Scientist: How does an antibody grip helices that mix greasy side chains with charges of both signs? That is the problem at this site on the flagellar biosynthesis regulator FlhF from Phyllobacteriaceae.

The target is: MLNFAYLDALEDDQSSARDSERQIYQKALDLINEAECGEASIGARSEAIHFNIRMWSFFMEDLARPDNACAAEFKAGFISVGIFVLKRLQAMRNDPKLDFTAVKEINETILAGLGRENENLS

The starting Fv is: VH: EVQLVESGGGVVQPGGSLRLSCAASGFTFSSSFMHWVRQAPGKGLEWVSVIYSGGFFIYYADSVKGRFSISRDDSKNSLYLQMNSLRTEDTALYYCAKSEDLISSADRVIYGGMDVWGQGTTVTVSS VL: QSVLTQPPSASGTPGQRVTISCSGSSSNIGSFGVNWYQQLPGTAPKLLIYSNNKRPSGVPDRFSGSKSGTSASLAISGLQSEDEADYYCAADDSNLRVVFGGGTKLTVL

Computed backbone of the complex, before any changes:
């Protein structure tokens, strides 16, 4: 049961919380890249969509909490990005012509920001 | 009291331009999605455009894309619609409306709908 | 032709139950929540149902909504003369635009 030991190690440190967020975004991107590969397995697209929906829903719920200290202008802008991403992913479930380009670019931008400092404004 | 008030409608010839305004009060304008919806005389509702909170995401109906431009000024609690290259089929009552989508704990968007509407401003495009 | 298909008219007598259908596709109703609007004569539309089946504050519980697959339905029980209005369904589509139904004129006989 490697999953439980791995999760425990990630939660022991404040810098480990930033590393956990970065690892989650990296997994979201890895699944997208696997789904875009010309030799992608059956279900790779669905797995990438599902993981990204769960990740974005989790982060948006956390940001929307009343006790979240982020500036109101930043929250409103970032929540609207989350709403866009979730709607796009939901559309992609039912339309195989819709690709990951927009979601991938957004995830890459956020991942780059986590590599610097999480509290920096855009 | 939550309120939206449109203005700037009028009579204009085909090919002309108009700028509509919508003044908002009684809610946090900067957190809302803002829409324009129009209704031709005796016809149904036609969605025109939306601008999301933050202003990063803007969408248009195909019938107006490239001719109309939506914008917002959160410091003035105001929404705008710049209408260029107007056509007779743009003749309608133009409403502004607000919506607020939310995210639930069950990984779902709650589609809040357009819960506040103005009274509309009339645009007439005729020769 | 409207992207979402509604019957152009419906009717009932006071006290009856009336339903108004809304038919779409996987690219709108099949993917996204459905909203319903009431437009009384000479007035702005009013939100009646949101997110398929939720009622805003002030909307009586005799109005209810449902969704199955790519179709949605508005039900009005205990029909009253003041329910005479136009009714519109709406949903997002896969390009994140909003699409309306063509509207249903409800007559109370």
């Amino acid at each position: 049961m490697l999953n439980f030991a791995y999760l425990d190690a990630l939660e022991d440190d404040q810098s480990s919380a930033r590393d956990s967020e970065r690892q989650i975004y990296q997994k979201a991107l890895d699944l997208i890249n696997e789904a875009e590969c010309g030799e992608a397995s059956i279900g790779a697209r669905s797995e990438a969509i599902h993981f990204n929906i769960r990740m974005w829903s989790f982060f948006m719920e956390d940001l929307a909490r009343p006790d979240n200290a982020c500036a109101a202008e930043f929250k409103a802008g970032f929540i609207s990005v989350g709403i866009f991403v979730l709607k796009r992913l939901q559309a992609m479930r039912n339309d195989p012509k819709l690709d990951f380009t927009a979601v991938k670019e957004i995830n890459e931008t956020i991942l780059a920001g986590l590599g610097r400092e999480n509290e920096n404004l855009s | 009291e939550v309120q939206l008030v449109e203005s700037g409608g009028g009579v204009v010839q085909p090919g002309g331009s108009l700028r509509l305004s919508c003044a908002a009060s009684g809610f946090t304008f900067s957190s809302s999605f803002m829409h324009w919806v129009r209704q031709a005389p005796g016809k149904g509702l036609e969605w025109v455009s939306v601008i999301y909170s933050g202003g990063f995401f803007i969408y248009y109906a195909d019938s107006v894309k490239g001719r109309f431009s939506i914008s917002r000024d959160d410091s003035k609690n105001s929404l705008y619609l710049q209408m260029n290259s107007l056509r007779t089929e743009d003749t309608a009552l133009y409403y502004c409306a607000k919506s607020e989508d939310l995210i639930s704990s069950a990984d779902r968007v709650i589609y809040g709908g357009m819960d506040v509407w103005g009274q509309g401003t009339t645009v007439t495009v005729s020769s | 032709q409207s992207v979402l298909t509604q019957p152009p008219s419906a009717s009932g007598t006071p006290g009856q139950r009336v339903t108004i259908s809304c038919s779409g596709s996987s690219s709108n109703i099949g993917s996204f929540g459905v909203n319903w609007y009431q437009q009384l004569p000479g007035t702005a539309p009013k939100l009646l149902i949101y997110s398929n089946n939720k009622r805003p504050s002030g909307v009586p519980d005799r109005f209810s909504g449902s969704k199955s697959g790519t179709s949605a339905s508005l039900a009005i029980s205990g029909l009253q003369s003041e329910d005479e209005a136009d009714y519109y369904c709406a949903a997002d589509d896969s390009n994140l635009r909003v699409v309306f139904g063509g509207g249903t004129k409800l007559t109370v006989l």

Colleague: Every structure and outcome here is computed, not measured. Numbering runs sequentially along each chain. Initially, heavy-chain F33, Y52 and F57 cover the target around S80, I83 and F84, while heavy-chain D101 and light-chain D92 form salt bridges with target K87.

Scientist: What happens with heavy-chain Y to P at position 59 plus light-chain G to Y at position 30?

Colleague: Predicted affinity decreases. Heavy-chain position 59 loses its faint contact with target F84, and light-chain position 30 loses its backbone hydrogen bond to target N94. Heavy-chain S53 and F57 also lose contacts. Either substitution could be responsible.

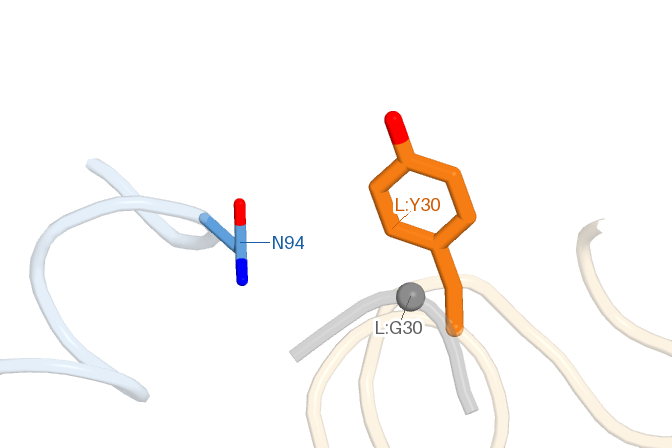
Light-chain G to Y at position 30 beside target N94, with the old side chain gray, the new orange and target residues blue. These views use one predicted model apiece and draw its polar contacts as dashes; some don't hold up in repeat predictions, and the text doesn't count them.

Scientist: And heavy-chain Y to L at position 59, alone?

Colleague: Predicted affinity is about unchanged, so the parent sequence stays. Leucine gives up tyrosine's glancing contact with target F84, which apparently contributes little.

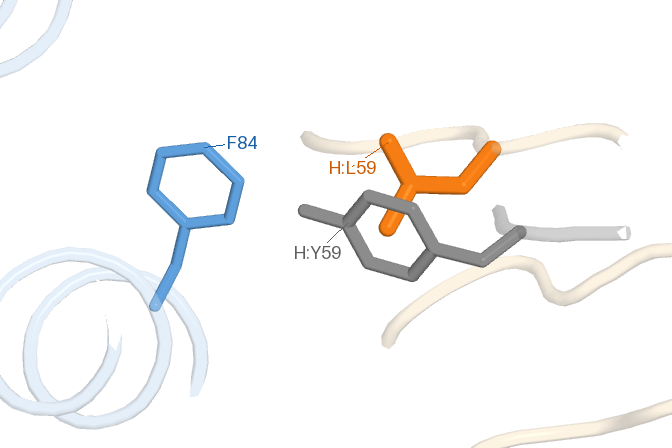
Heavy-chain Y to L at position 59, with target F84.

Scientist: What about heavy-chain Y to L at position 52 with D to W at position 107?

Colleague: There is a large decrease in predicted affinity. The tyrosine rests against target S80 and F84, and the aspartate against R54 and S57. The mutant cannot be placed reliably, so its contacts are unknown.

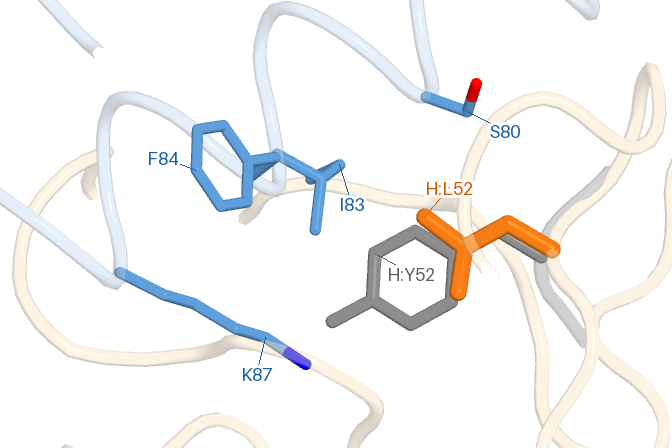
Heavy-chain Y to L at position 52, overlaid on the earlier pose, with target S80, I83, F84 and K87.

Scientist: Light-chain D to L at position 92?

Colleague: Predicted affinity decreases sharply, and no dependable pose emerges. Leucine cannot reproduce this CDR-L3 aspartate's salt bridge to target K87, suggesting that the charge pair anchors the interface.

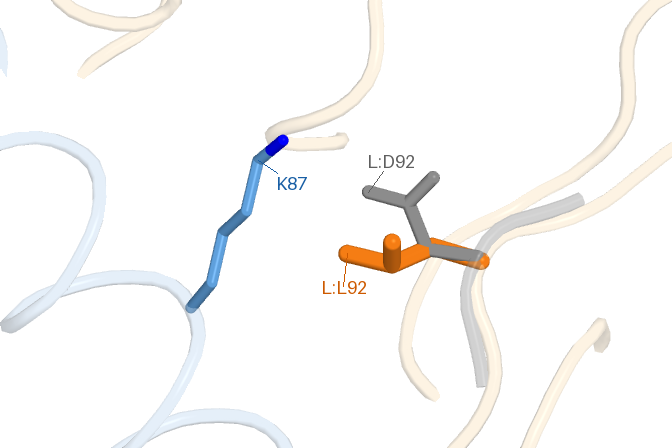
Light-chain D to L at position 92, overlaid on the earlier pose, with target K87.

Scientist: Suppose we take S to L at both heavy-chain position 104 and light-chain position 94?

Colleague: Predicted affinity decreases greatly. The heavy-chain serine only grazes target E61, and the light-chain serine A91 and L98. With the mutant's placement uncertain, these slight contacts do not explain the loss.

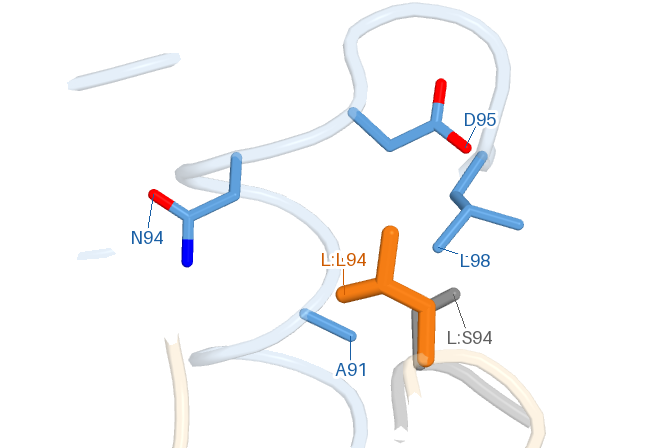
Light-chain S to L at position 94, with target A91, N94, D95 and L98.

Scientist: Heavy-chain F to T at position 57, together with light-chain S to Q at position 31?

Colleague: The pair strongly decreases predicted affinity and leaves the pose unresolved. The phenylalanine covers target S80, V81 and F84, while the serine hydrogen-bonds to N94. Less nonpolar surface or a longer polar side chain could each be the cause.

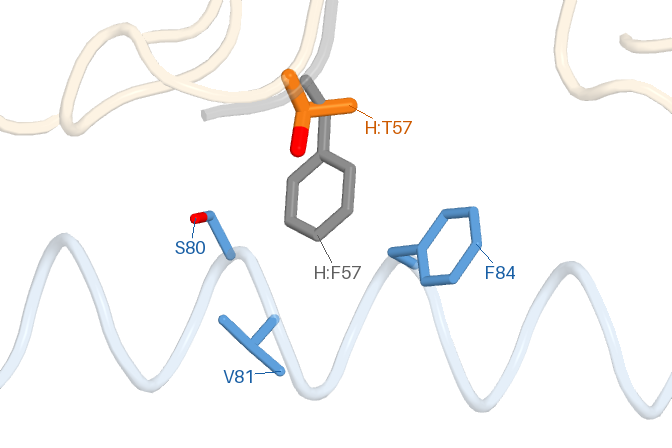
Heavy-chain F to T at position 57, overlaid on the earlier pose, with target S80, V81 and F84.

Scientist: How does heavy-chain Y to W at position 52 fare?

Colleague: Predicted affinity decreases steeply, with no trustworthy pose. Tyrosine's place against target S80 and F84 may demand its particular shape or hydroxyl, since the earlier mutant carrying leucine also fares poorly.

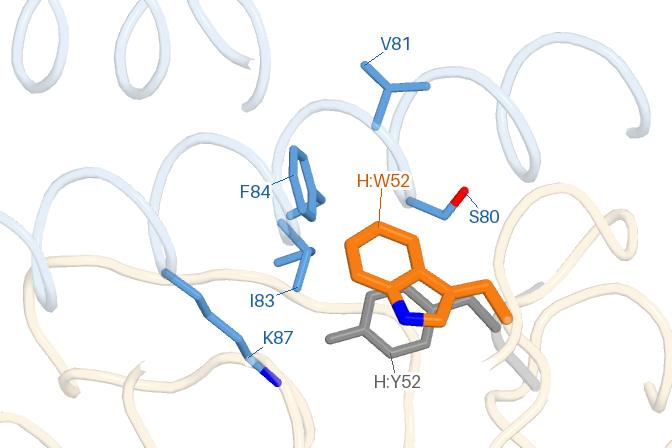
Heavy-chain Y to W at position 52, overlaid on the earlier pose, with target S80, V81, I83, F84 and K87.

Scientist: And heavy-chain S to L at position 30?

Colleague: Predicted affinity increases, and this mutant becomes the parent sequence. Serine only brushes target A76, whereas leucine reaches from CDR-H1 to lie against A72, E73 and A76. The small alanines probably leave room to bury a larger hydrophobic group.

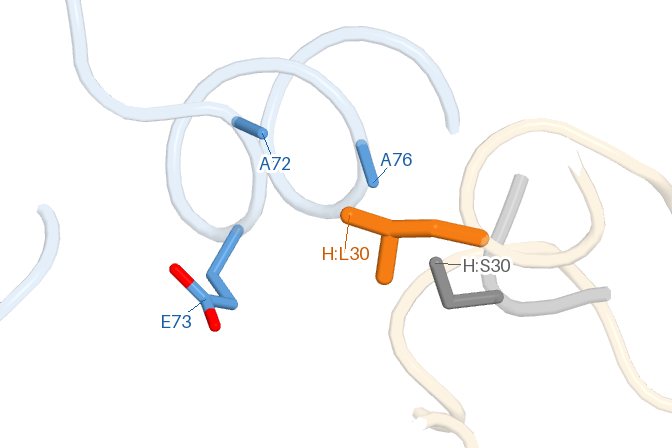
Heavy-chain S to L at position 30, with target A72, E73 and A76.

Scientist: What does heavy-chain L to D at position 30 do?

Colleague: It decreases predicted affinity, so leucine stays. Contact shrinks back to a light touch on target A76. Aspartate offers less nonpolar surface and may be repelled by target E73.

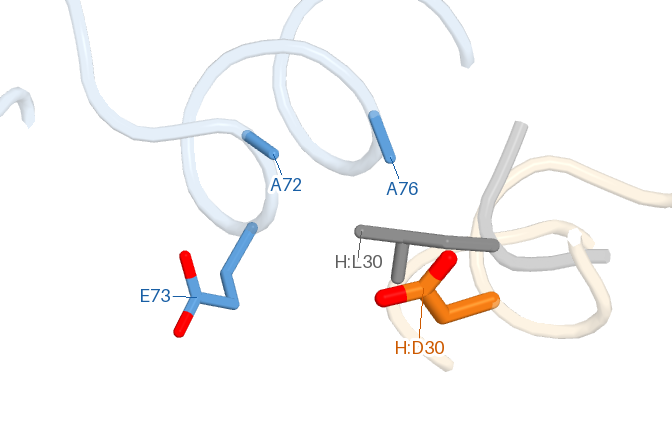
Heavy-chain L to D at position 30, with target A72, E73 and A76.

Scientist: Heavy-chain D to F at position 107, plus light-chain D to H at position 92?

Colleague: Predicted affinity decreases substantially. In the parent sequence, heavy-chain D107 now pairs with target R54, though close to the like-charged E61, and light-chain D92 pairs with K87. The mutant has no reliable pose. Removing these salt bridges is a plausible cause, but their shares are unknown.

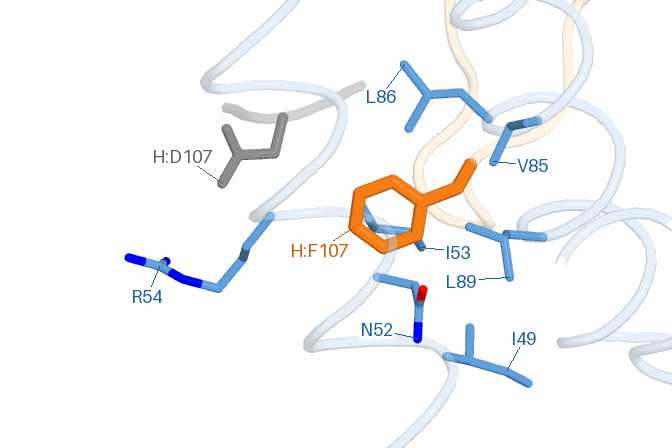
Heavy-chain D to F at position 107, overlaid on the earlier pose, with target residues including I53, R54 and L86.

Scientist: What about heavy-chain R to K at position 108 with light-chain F to W at position 32?

Colleague: A large decrease in predicted affinity follows, and the new contacts cannot be established. The arginine has no persistent target contact, while the phenylalanine lies against target K87 and A91. Tryptophan might crowd that spot, or lysine might alter CDR-H3.

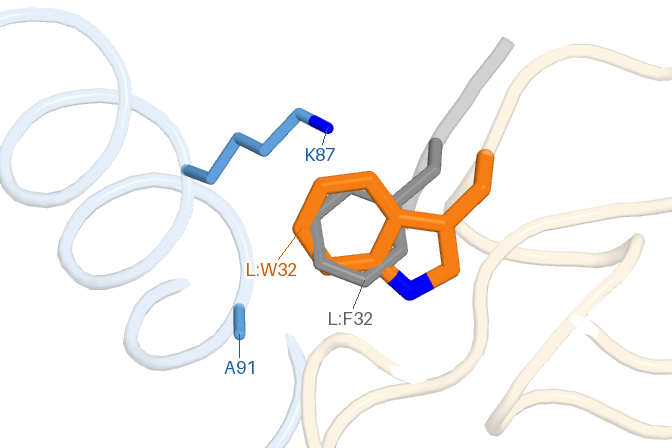
Light-chain F to W at position 32, with target K87 and A91.

Scientist: Heavy-chain D to Y at position 101, with S to R at position 105?

Colleague: Predicted affinity increases, and both enter the parent sequence. Tyrosine keeps contact with target I83 and trades the K87 salt bridge for packing and a hydrogen bond. Where serine only skims target E61, arginine forms a salt bridge and also meets F58. Heavy-chain D107 no longer sits close to E61's like charge. Either substitution, or both, could supply the gain.

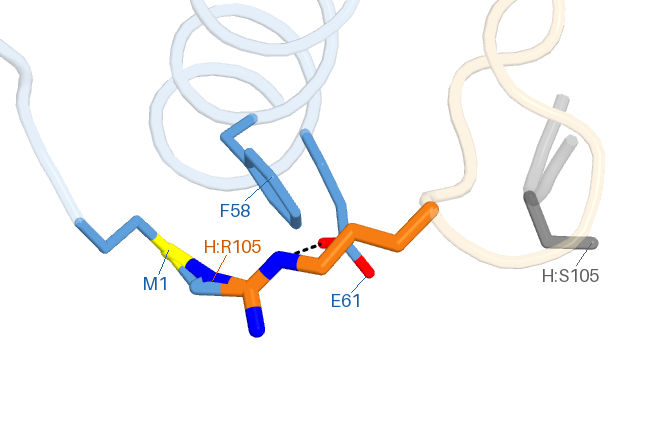
Heavy-chain S to R at position 105, with target M1, F58 and E61.

Scientist: And heavy-chain F to I at position 57 with I to L at position 103?

Colleague: Together they decrease predicted affinity. Position 57 keeps target V81 and F84 but loses S80, and position 103 shifts from M60 and E61 to S57. Heavy-chain S53 also loses a hydrogen bond to target S80. Shape seems to matter beyond hydrophobicity in at least one of these places.

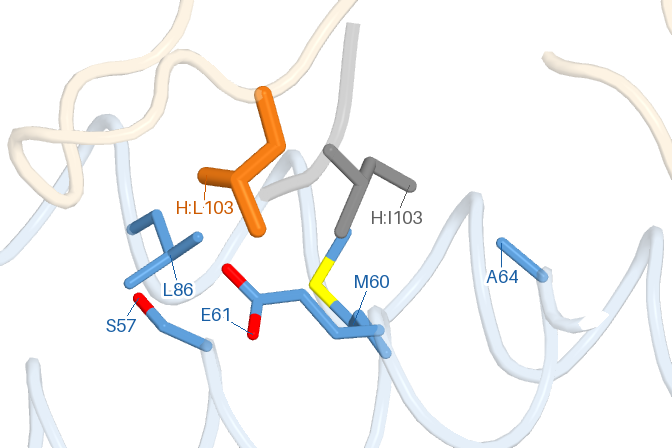
Heavy-chain I to L at position 103, with target S57, M60, E61, A64 and L86.

Scientist: Heavy-chain F to L at position 56?

Colleague: Predicted affinity holds roughly steady, and the parent sequence keeps phenylalanine. Leucine still meets target G77 but not S80, so the ring appears dispensable.

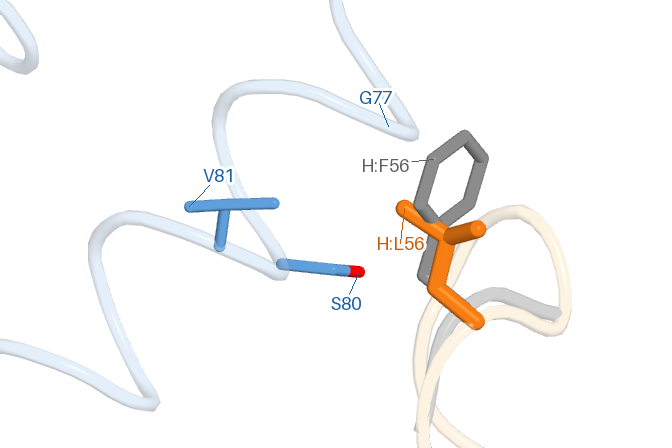
Heavy-chain F to L at position 56, with target G77, S80 and V81.

Scientist: What comes of heavy-chain D to E at position 107?

Colleague: Little changes in predicted affinity, and the substitution is not kept. Neither acid now engages the target consistently, which may explain why length makes little difference.

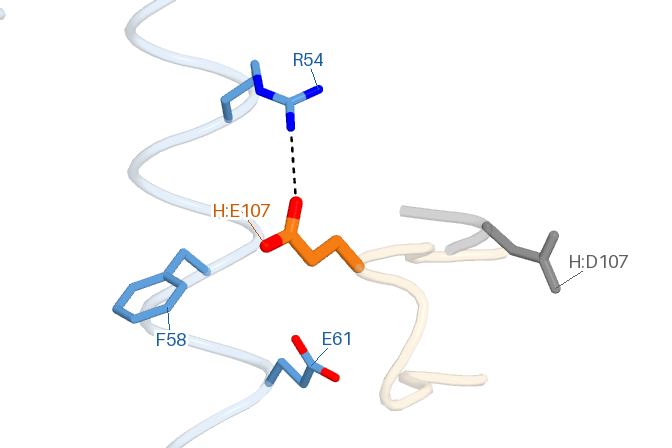
Heavy-chain D to E at position 107, the old binder overlaid on the new pose, with target R54, F58 and E61.

Scientist: And heavy-chain D to E at position 107 combined with light-chain L to N at position 96?

Colleague: Predicted affinity increases, and both are kept. Since glutamate alone makes little difference, the gain points to asparagine, at least in this pairing. It touches target F84 and K87 more lightly than leucine does, while light-chain D92 gains packing against K87. A polar neighbor may help that salt bridge settle.

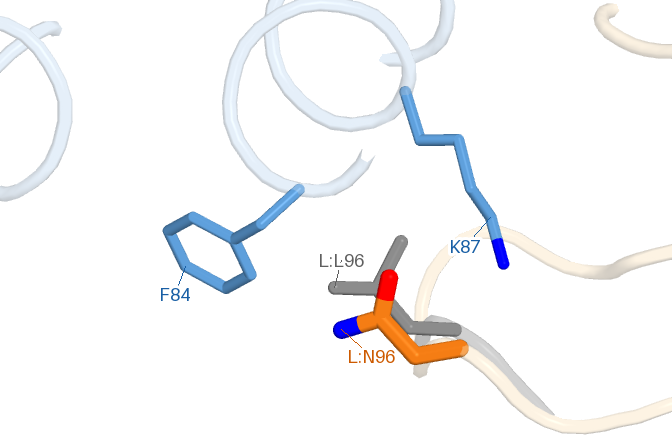
Light-chain L to N at position 96, with target F84 and K87.

Scientist: Which design is best overall?

Colleague: That one, with heavy-chain L30, Y101, R105 and E107 and light-chain N96. Its predicted affinity increases greatly over the start, with moderate confidence in the modelled interface.

Its sequence is: VH: EVQLVESGGGVVQPGGSLRLSCAASGFTFLSSFMHWVRQAPGKGLEWVSVIYSGGFFIYYADSVKGRFSISRDDSKNSLYLQMNSLRTEDTALYYCAKSEYLISRAERVIYGGMDVWGQGTTVTVSS VL: QSVLTQPPSASGTPGQRVTISCSGSSSNIGSFGVNWYQQLPGTAPKLLIYSNNKRPSGVPDRFSGSKSGTSASLAISGLQSEDEADYYCAADDSNNRVVFGGGTKLTVL

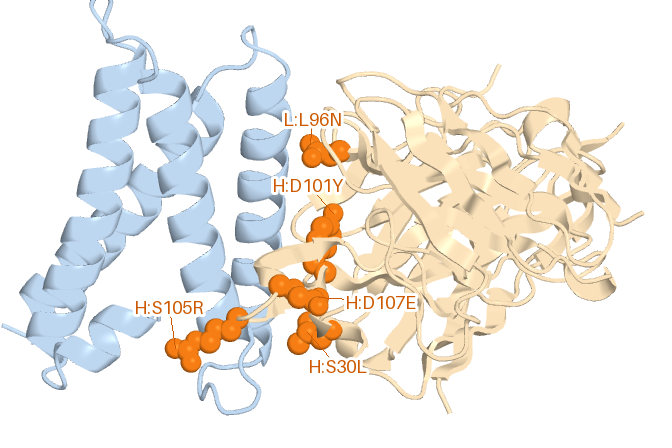
The final complex, with the target pale blue, the binder pale orange and side chains that differ from the start as orange spheres.

Scientist: So what does this target want from a binder?

Colleague: The predictions favor a hydrophobic side chain at heavy-chain position 30, against target A72 and A76. They favor heavy-chain aromatics F33, Y52, F57 and Y101 over target S80 to F84, with heavy-chain S53 supplying hydrogen bonds and I103 meeting target M60. Target K87 is best served by acidic light-chain D92, alongside light-chain F32 and a polar residue at 96, while small light-chain G30 and S31 hydrogen-bond to target N94. Heavy-chain R105 belongs to a favored pair, though its salt bridge does not persist in the final model.

The predictions disfavor removing the charge at light-chain 92, or placing aspartate at heavy-chain 30 or tryptophan at heavy-chain 52. Substitutions at heavy-chain 57 and 103 or light-chain 30 to 32 also warrant caution, though that evidence comes only from double mutants.